# Mutating a Nanobody Against a Lipocalin-like Protein

The target is a lipocalin-like domain-containing protein from Flaviaesturariibacter: MRHSFLYRTTLLALLMGLGFSCKKSDATEGPVNVGGYLESGNWRVSSFRDSGQDETAHFSGYTFTFAANGAVVATNTVTTATGYWGSGIDDGVSKVHLFFQTPPDFQDLNDDWDVRNASVTRIELADSSGGGSGVDVLVLERD

The starting binder is a nanobody: QVQLQESGGGLVQPGGSLRLSCAASGTSGVSVLMGWYRQAPGKERELVASIFINGRAKYAESVEGRFTISRDNVKNTLYLQMNSLKPEDTAMYYCRDKSRNSWGQGTQVTVSS

Numbering is sequential along each chain, not by an antibody scheme. The site lies mainly on the target's strands, where Y84, H97 and F99 offer rings for packing and D90, D111 and D112 offer negative charge. All structures and outcomes here are computed, not measured. Each step mutates the baseline, the best binder so far.

## Step 1: F52→Y, R96→K, K98→E

In CDR2, F52 packs against target F99 and D111. In CDR3, R96 and K98 form salt bridges with target D90; R96 also hydrogen-bonds to the target's I89 backbone, and K98 pairs with its D112.

The model predicts much lower affinity and finds no reliable pose. Glutamate facing aspartates is a plausible cause, though not an isolated one.

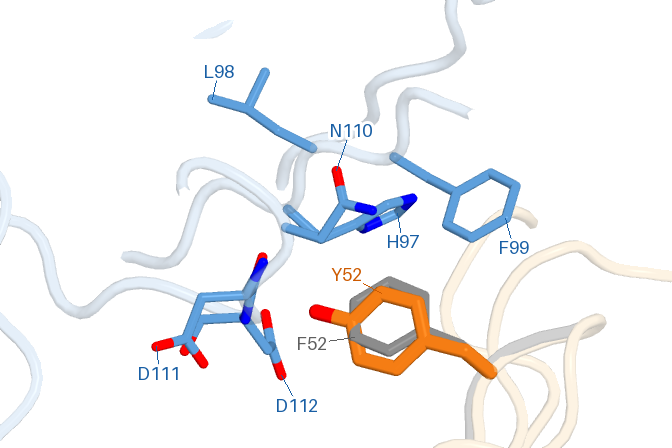
F52→Y laid onto the earlier pose near target H97, F99 and D111, with the old side chain gray, the new orange and target residues blue. The close-ups each come from a single predicted structure, whose polar contacts are dashed; some don't hold up in repeat predictions, and the text doesn't count them.

## Step 2: R96→K

Only R96, the partner of target I89 and D90, changes here.

The modelled variant appears to bind more strongly and becomes the baseline. Lysine keeps the salt bridge but loses the backbone bond. Binder F52 gains target H97, and binder N101 bonds to the target's S87 backbone. The slimmer cation may let its neighbors settle closer.

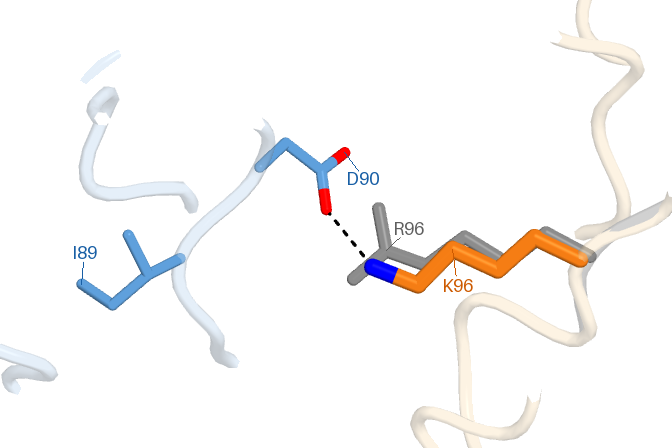
R96→K with target I89 and D90.

## Step 3: G29→F, F52→W

G29 in CDR1 has no steady contact, while F52 rests on target H97, F99 and D111.

The computed effect on binding is negative. F29 finds no partner. W52 adds target L98, but binder R56, K58 and N101 lose polar links to target N110, D127 and S87, respectively, perhaps displaced by the larger ring.

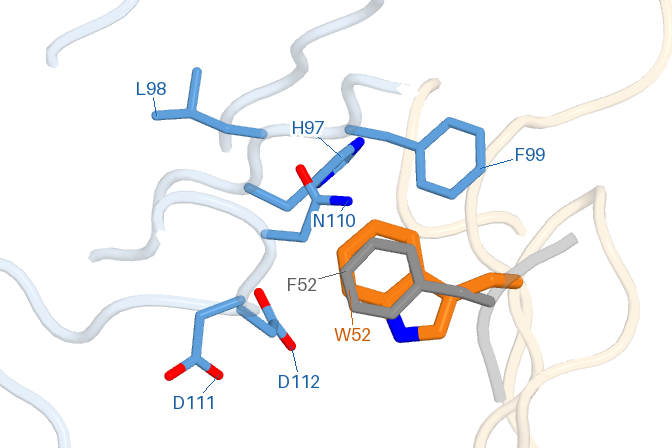
F52→W with target H97, L98, F99 and D111.

## Step 4: F52→W

Tryptophan alone now replaces F52 against target H97, F99 and D111.

This variant is predicted to perform far worse than the baseline. W52 misses target H97, and the same polar links disappear, suggesting that the bulkier ring fits poorly in this background.

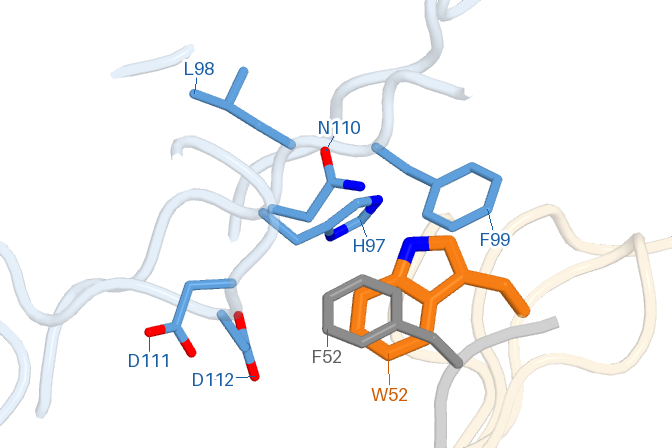
F52→W with target H97, F99 and D111.

## Step 5: L33→Y

L33 in CDR1 packs against target H97 and D112.

Relative to the baseline, expected binding is much weaker. Tyrosine keeps both partners and even hydrogen-bonds to D112, while binder R45 loses a salt bridge with target D91. These changes do not readily explain so large a drop.

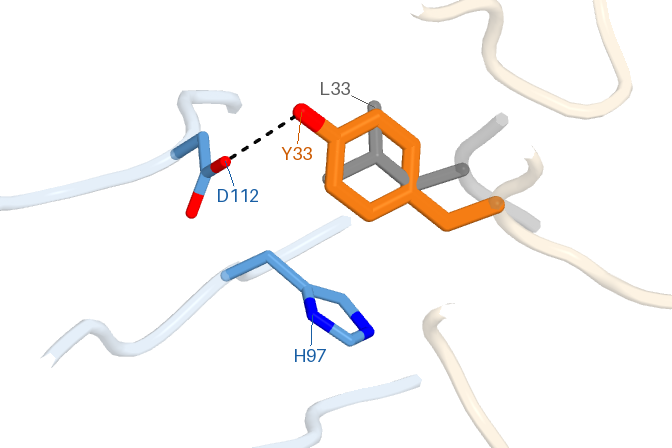
L33→Y with target H97 and D112.

## Step 6: F52→W, N101→D

F52 contacts target H97, F99 and D111, and N101 in CDR3 bonds to the target's S87 backbone.

According to the model, the pair probably raises affinity, and both mutations are kept. D101 packs on target G88 and bonds to the I89 backbone, while W52 trades target F99 for D112. Binder V32 shifts from target F99 to W85 and H97, and binder I53 gains target Y84.

Since step 4 differs only at position 101, aspartate makes the difference when W52 is present. Its carboxylate can accept a hydrogen bond from a backbone NH, which may seat the binder so that tryptophan fits.

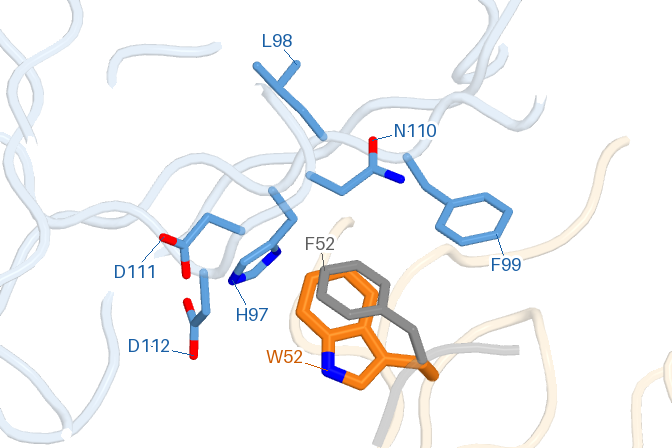
F52→W with target H97, F99, D111 and D112.

## Step 7: G29→F

G29 now just grazes target N69.

In the modelled complex, the variant looks like a weaker binder. F29 makes no lasting contact. Binder V32 slips from target W85 and H97 back to F99, and W52 loses target D112. The ring seems to disturb packing without contributing any.

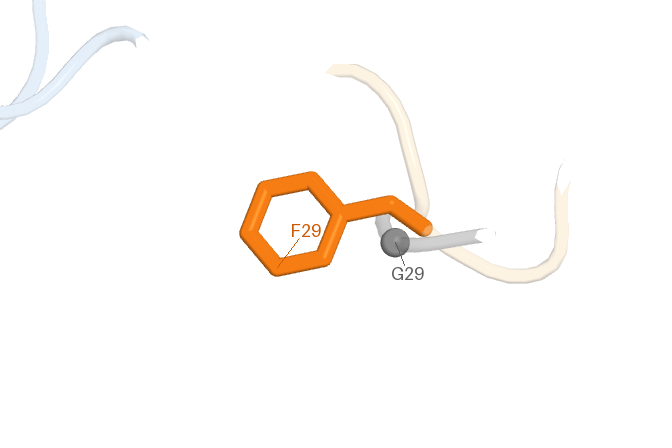
G29→F with the old binder laid onto the new pose and no target residue near enough to draw.

## Step 8: L33→F, W52→F, K96→R

L33 touches target H97, W52 touches target H97, D111 and D112, and K96 now bonds to the target's I89 backbone.

The computed outcome is strongly negative, and the pose shifts. F33 adds target D112, F52 trades it for F99, and R96 pairs with target D90 instead of I89. Binder V32 and I53 give up their step 6 gains, which may matter, but no single mutation can be blamed.

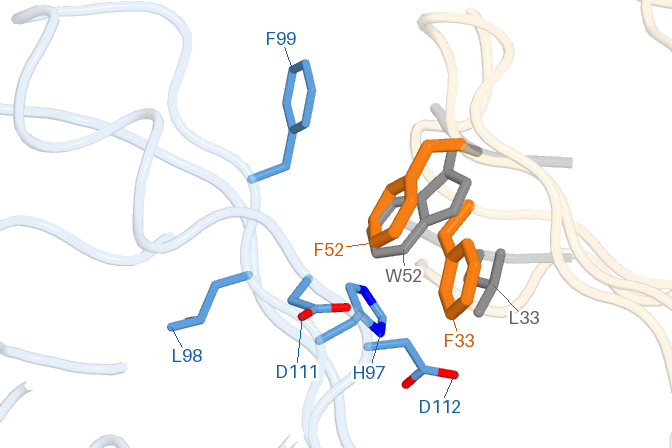
W52→F and L33→F with target H97, F99, D111 and D112.

## Step 9: G29→F, L33→Y, N54→D

G29 lightly brushes target N69, L33 meets target H97, and N54 in CDR2 lies against target F99.

The variant is predicted to outperform the baseline and replaces it. F29 now packs against target N69, G70, A71 and Y84. Y33 spans target H97 and D112, and D54 stays on F99. Binder V30 gains target Y84, and binder R100 bonds to the target's N69 backbone.

The wider contact area probably helps. G29→F and L33→Y each fared poorly alone, so their value seems to depend on context, and credit belongs to the combination.

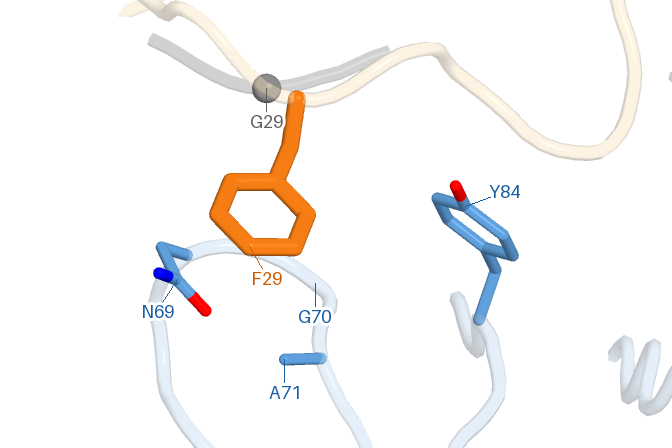
G29→F with target N69, G70, A71 and Y84.

## Step 10: T27→R, Y33→K, D54→G

T27 in CDR1 makes no stable contact, Y33 packs on target H97 and D112, and D54 on target F99.

Predicted binding is weaker than the baseline's, in a different pose. K33 forms salt bridges with target D50 and D136 and touches D111, while R27 and G54 lack steady partners. The new charge pairs apparently cannot replace the former packing.

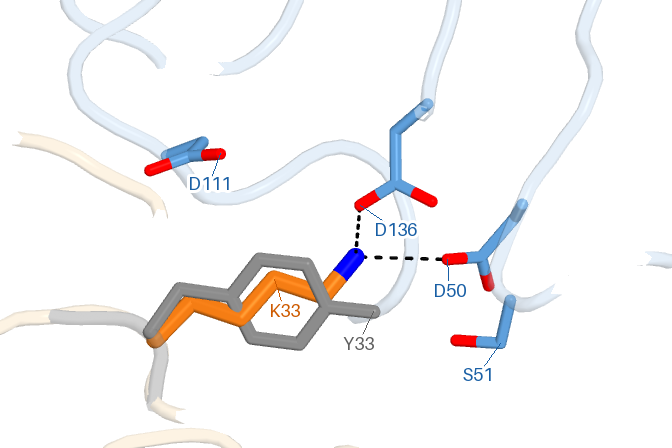
Y33→K with the old binder laid onto the new pose, near target D50, D111 and D136.

## Step 11: D54→Q, S99→L, R100→D

D54 contacts target F99, and R100 bonds to the target's N69 backbone. The binder's S99, in CDR3, packs on target G86, bonds backbone to backbone with S87 and hydrogen-bonds to H97.

The model indicates a sharp fall in affinity and cannot place the binder confidently. Leucine lacks serine's hydroxyl, and aspartate cannot donate hydrogen bonds as arginine does; either could contribute.

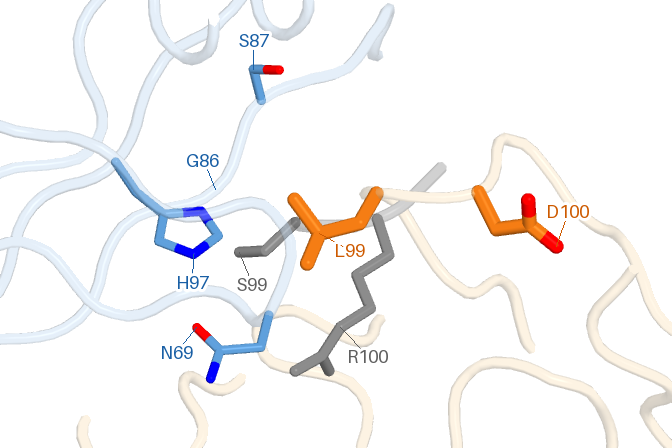
S99→L and R100→D with target N69, G86, S87 and H97.

## Step 12: S99→N

Here the only change is to binder S99, which sits against target G86, S87 and H97.

The modelled variant seems a far weaker binder, with no dependable pose. Asparagine is polar too, so size or geometry is the likely problem where the backbones meet. Leucine would face the same crowding.

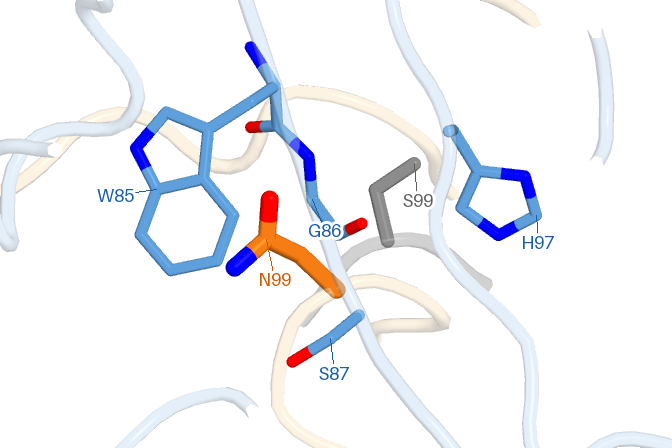
S99→N with target W85, G86, S87 and H97.

## Step 13: D54→M, K96→V

D54 rests on target F99, and K96 bonds to the target's I89 backbone.

The computed result is markedly unfavorable for binding. M54 retains F99, but V96 has no steady contact. Binder D101 also loses its bond to target I89, and Y33 loses target D112. Short, nonpolar valine probably breaks up the bonding around I89, although methionine may share the blame.

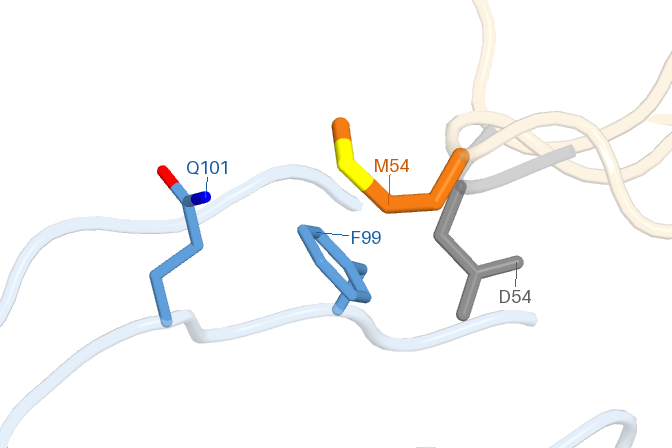
D54→M with target F99 and Q101.

## Step 14: D101→L

Binder D101 lies on target G88 and bonds to the I89 backbone.

This variant is expected to do far worse than the baseline, and no convincing pose emerges. Leucine is similar in shape but its side chain cannot hydrogen-bond, which supports the reading of step 6.

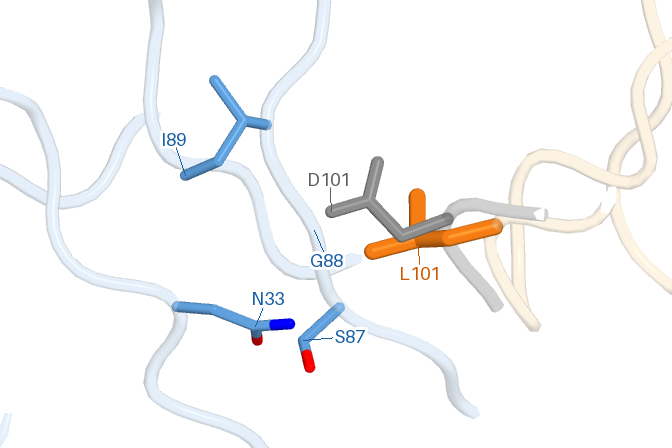
D101→L with target N33, S87, G88 and I89.

## Step 15: I53→V, K98→D

I53 in CDR2 packs against target Y84 and F99, and K98 forms a salt bridge with target D90.

Predicted binding is far weaker than the baseline's. V53 keeps both partners, but D98 puts negative charge beside target D90, and binder Y33 loses target D112. Repulsion is the likelier cause, consistent with step 1.

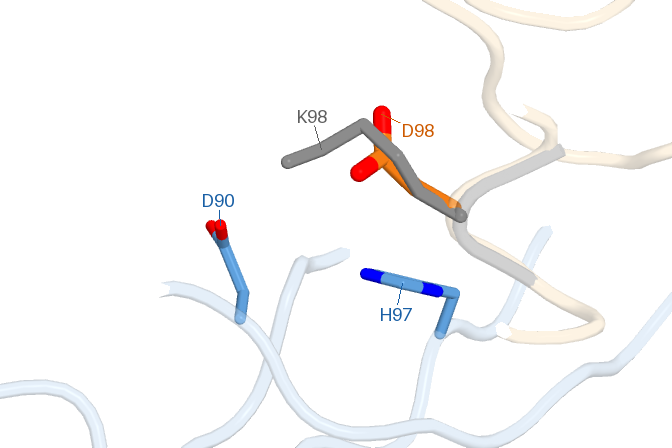
K98→D with target D90 and H97.

## Step 16: F29→H, S99→L, D101→S

F29 covers target N69, G70, A71 and Y84. Binder S99 and D101 hold the target strand from G86 to I89.

By the model's estimate, affinity probably drops steeply, and the pose is unresolved. Altering both strand contacts could account for this, leaving the effect of histidine unknown.

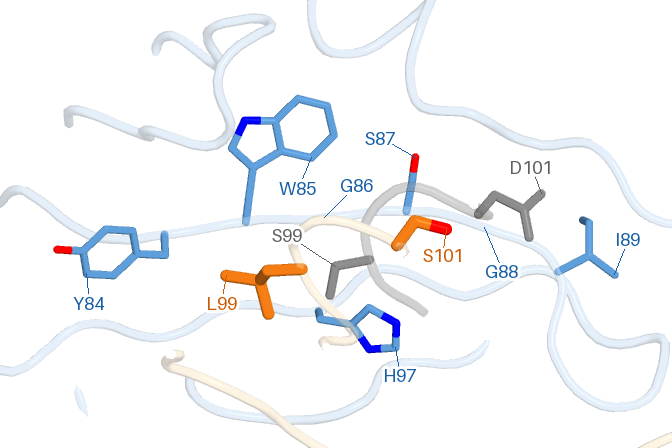
S99→L and D101→S with target G86, S87, G88, I89 and H97.

## What the target favors

The best design comes from step 9 and carries G29→F, L33→Y, F52→W, N54→D, R96→K and N101→D. It is predicted to bind far better than the start, with a confidently modelled interface.

Its sequence is: QVQLQESGGGLVQPGGSLRLSCAASGTSFVSVYMGWYRQAPGKERELVASIWIDGRAKYAESVEGRFTISRDNVKNTLYLQMNSLKPEDTAMYYCKDKSRDSWGQGTQVTVSS

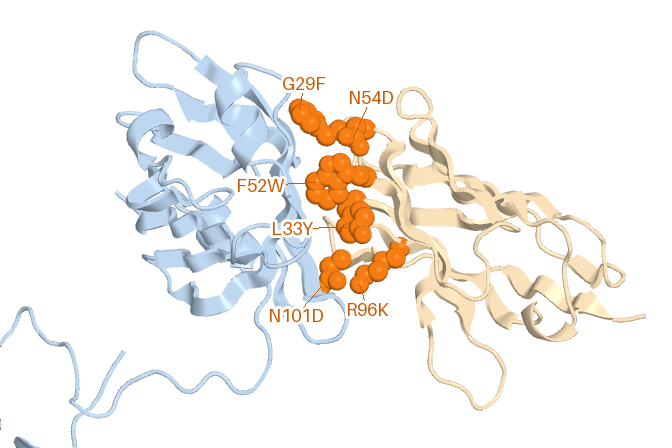
The final complex, with the target pale blue, the binder pale orange and side chains that differ from the start as orange spheres.

The predictions favor a CDR3 that grips the target strand from G86 to D90. That calls for small, polar serine at binder position 99, lysine at 96 and aspartate at 101 for the target's I89 backbone, and a positive charge at 98 for its D90, which framework Y37 also hydrogen-bonds.

Around this core, the predictions favor broad hydrophobic packing. Binder V30, V32 and I53 meet target Y84, while Y33 and W52 cover target H97 and D112, and F29 extends the interface to the target's N69. These three aromatics appear in improved designs only alongside other mutations, so they should not be assumed to help singly.

The changes to avoid, on these predictions, are a larger side chain at binder position 99, leucine at 101 and, less certainly, an acid at 98 or a short nonpolar residue at 96.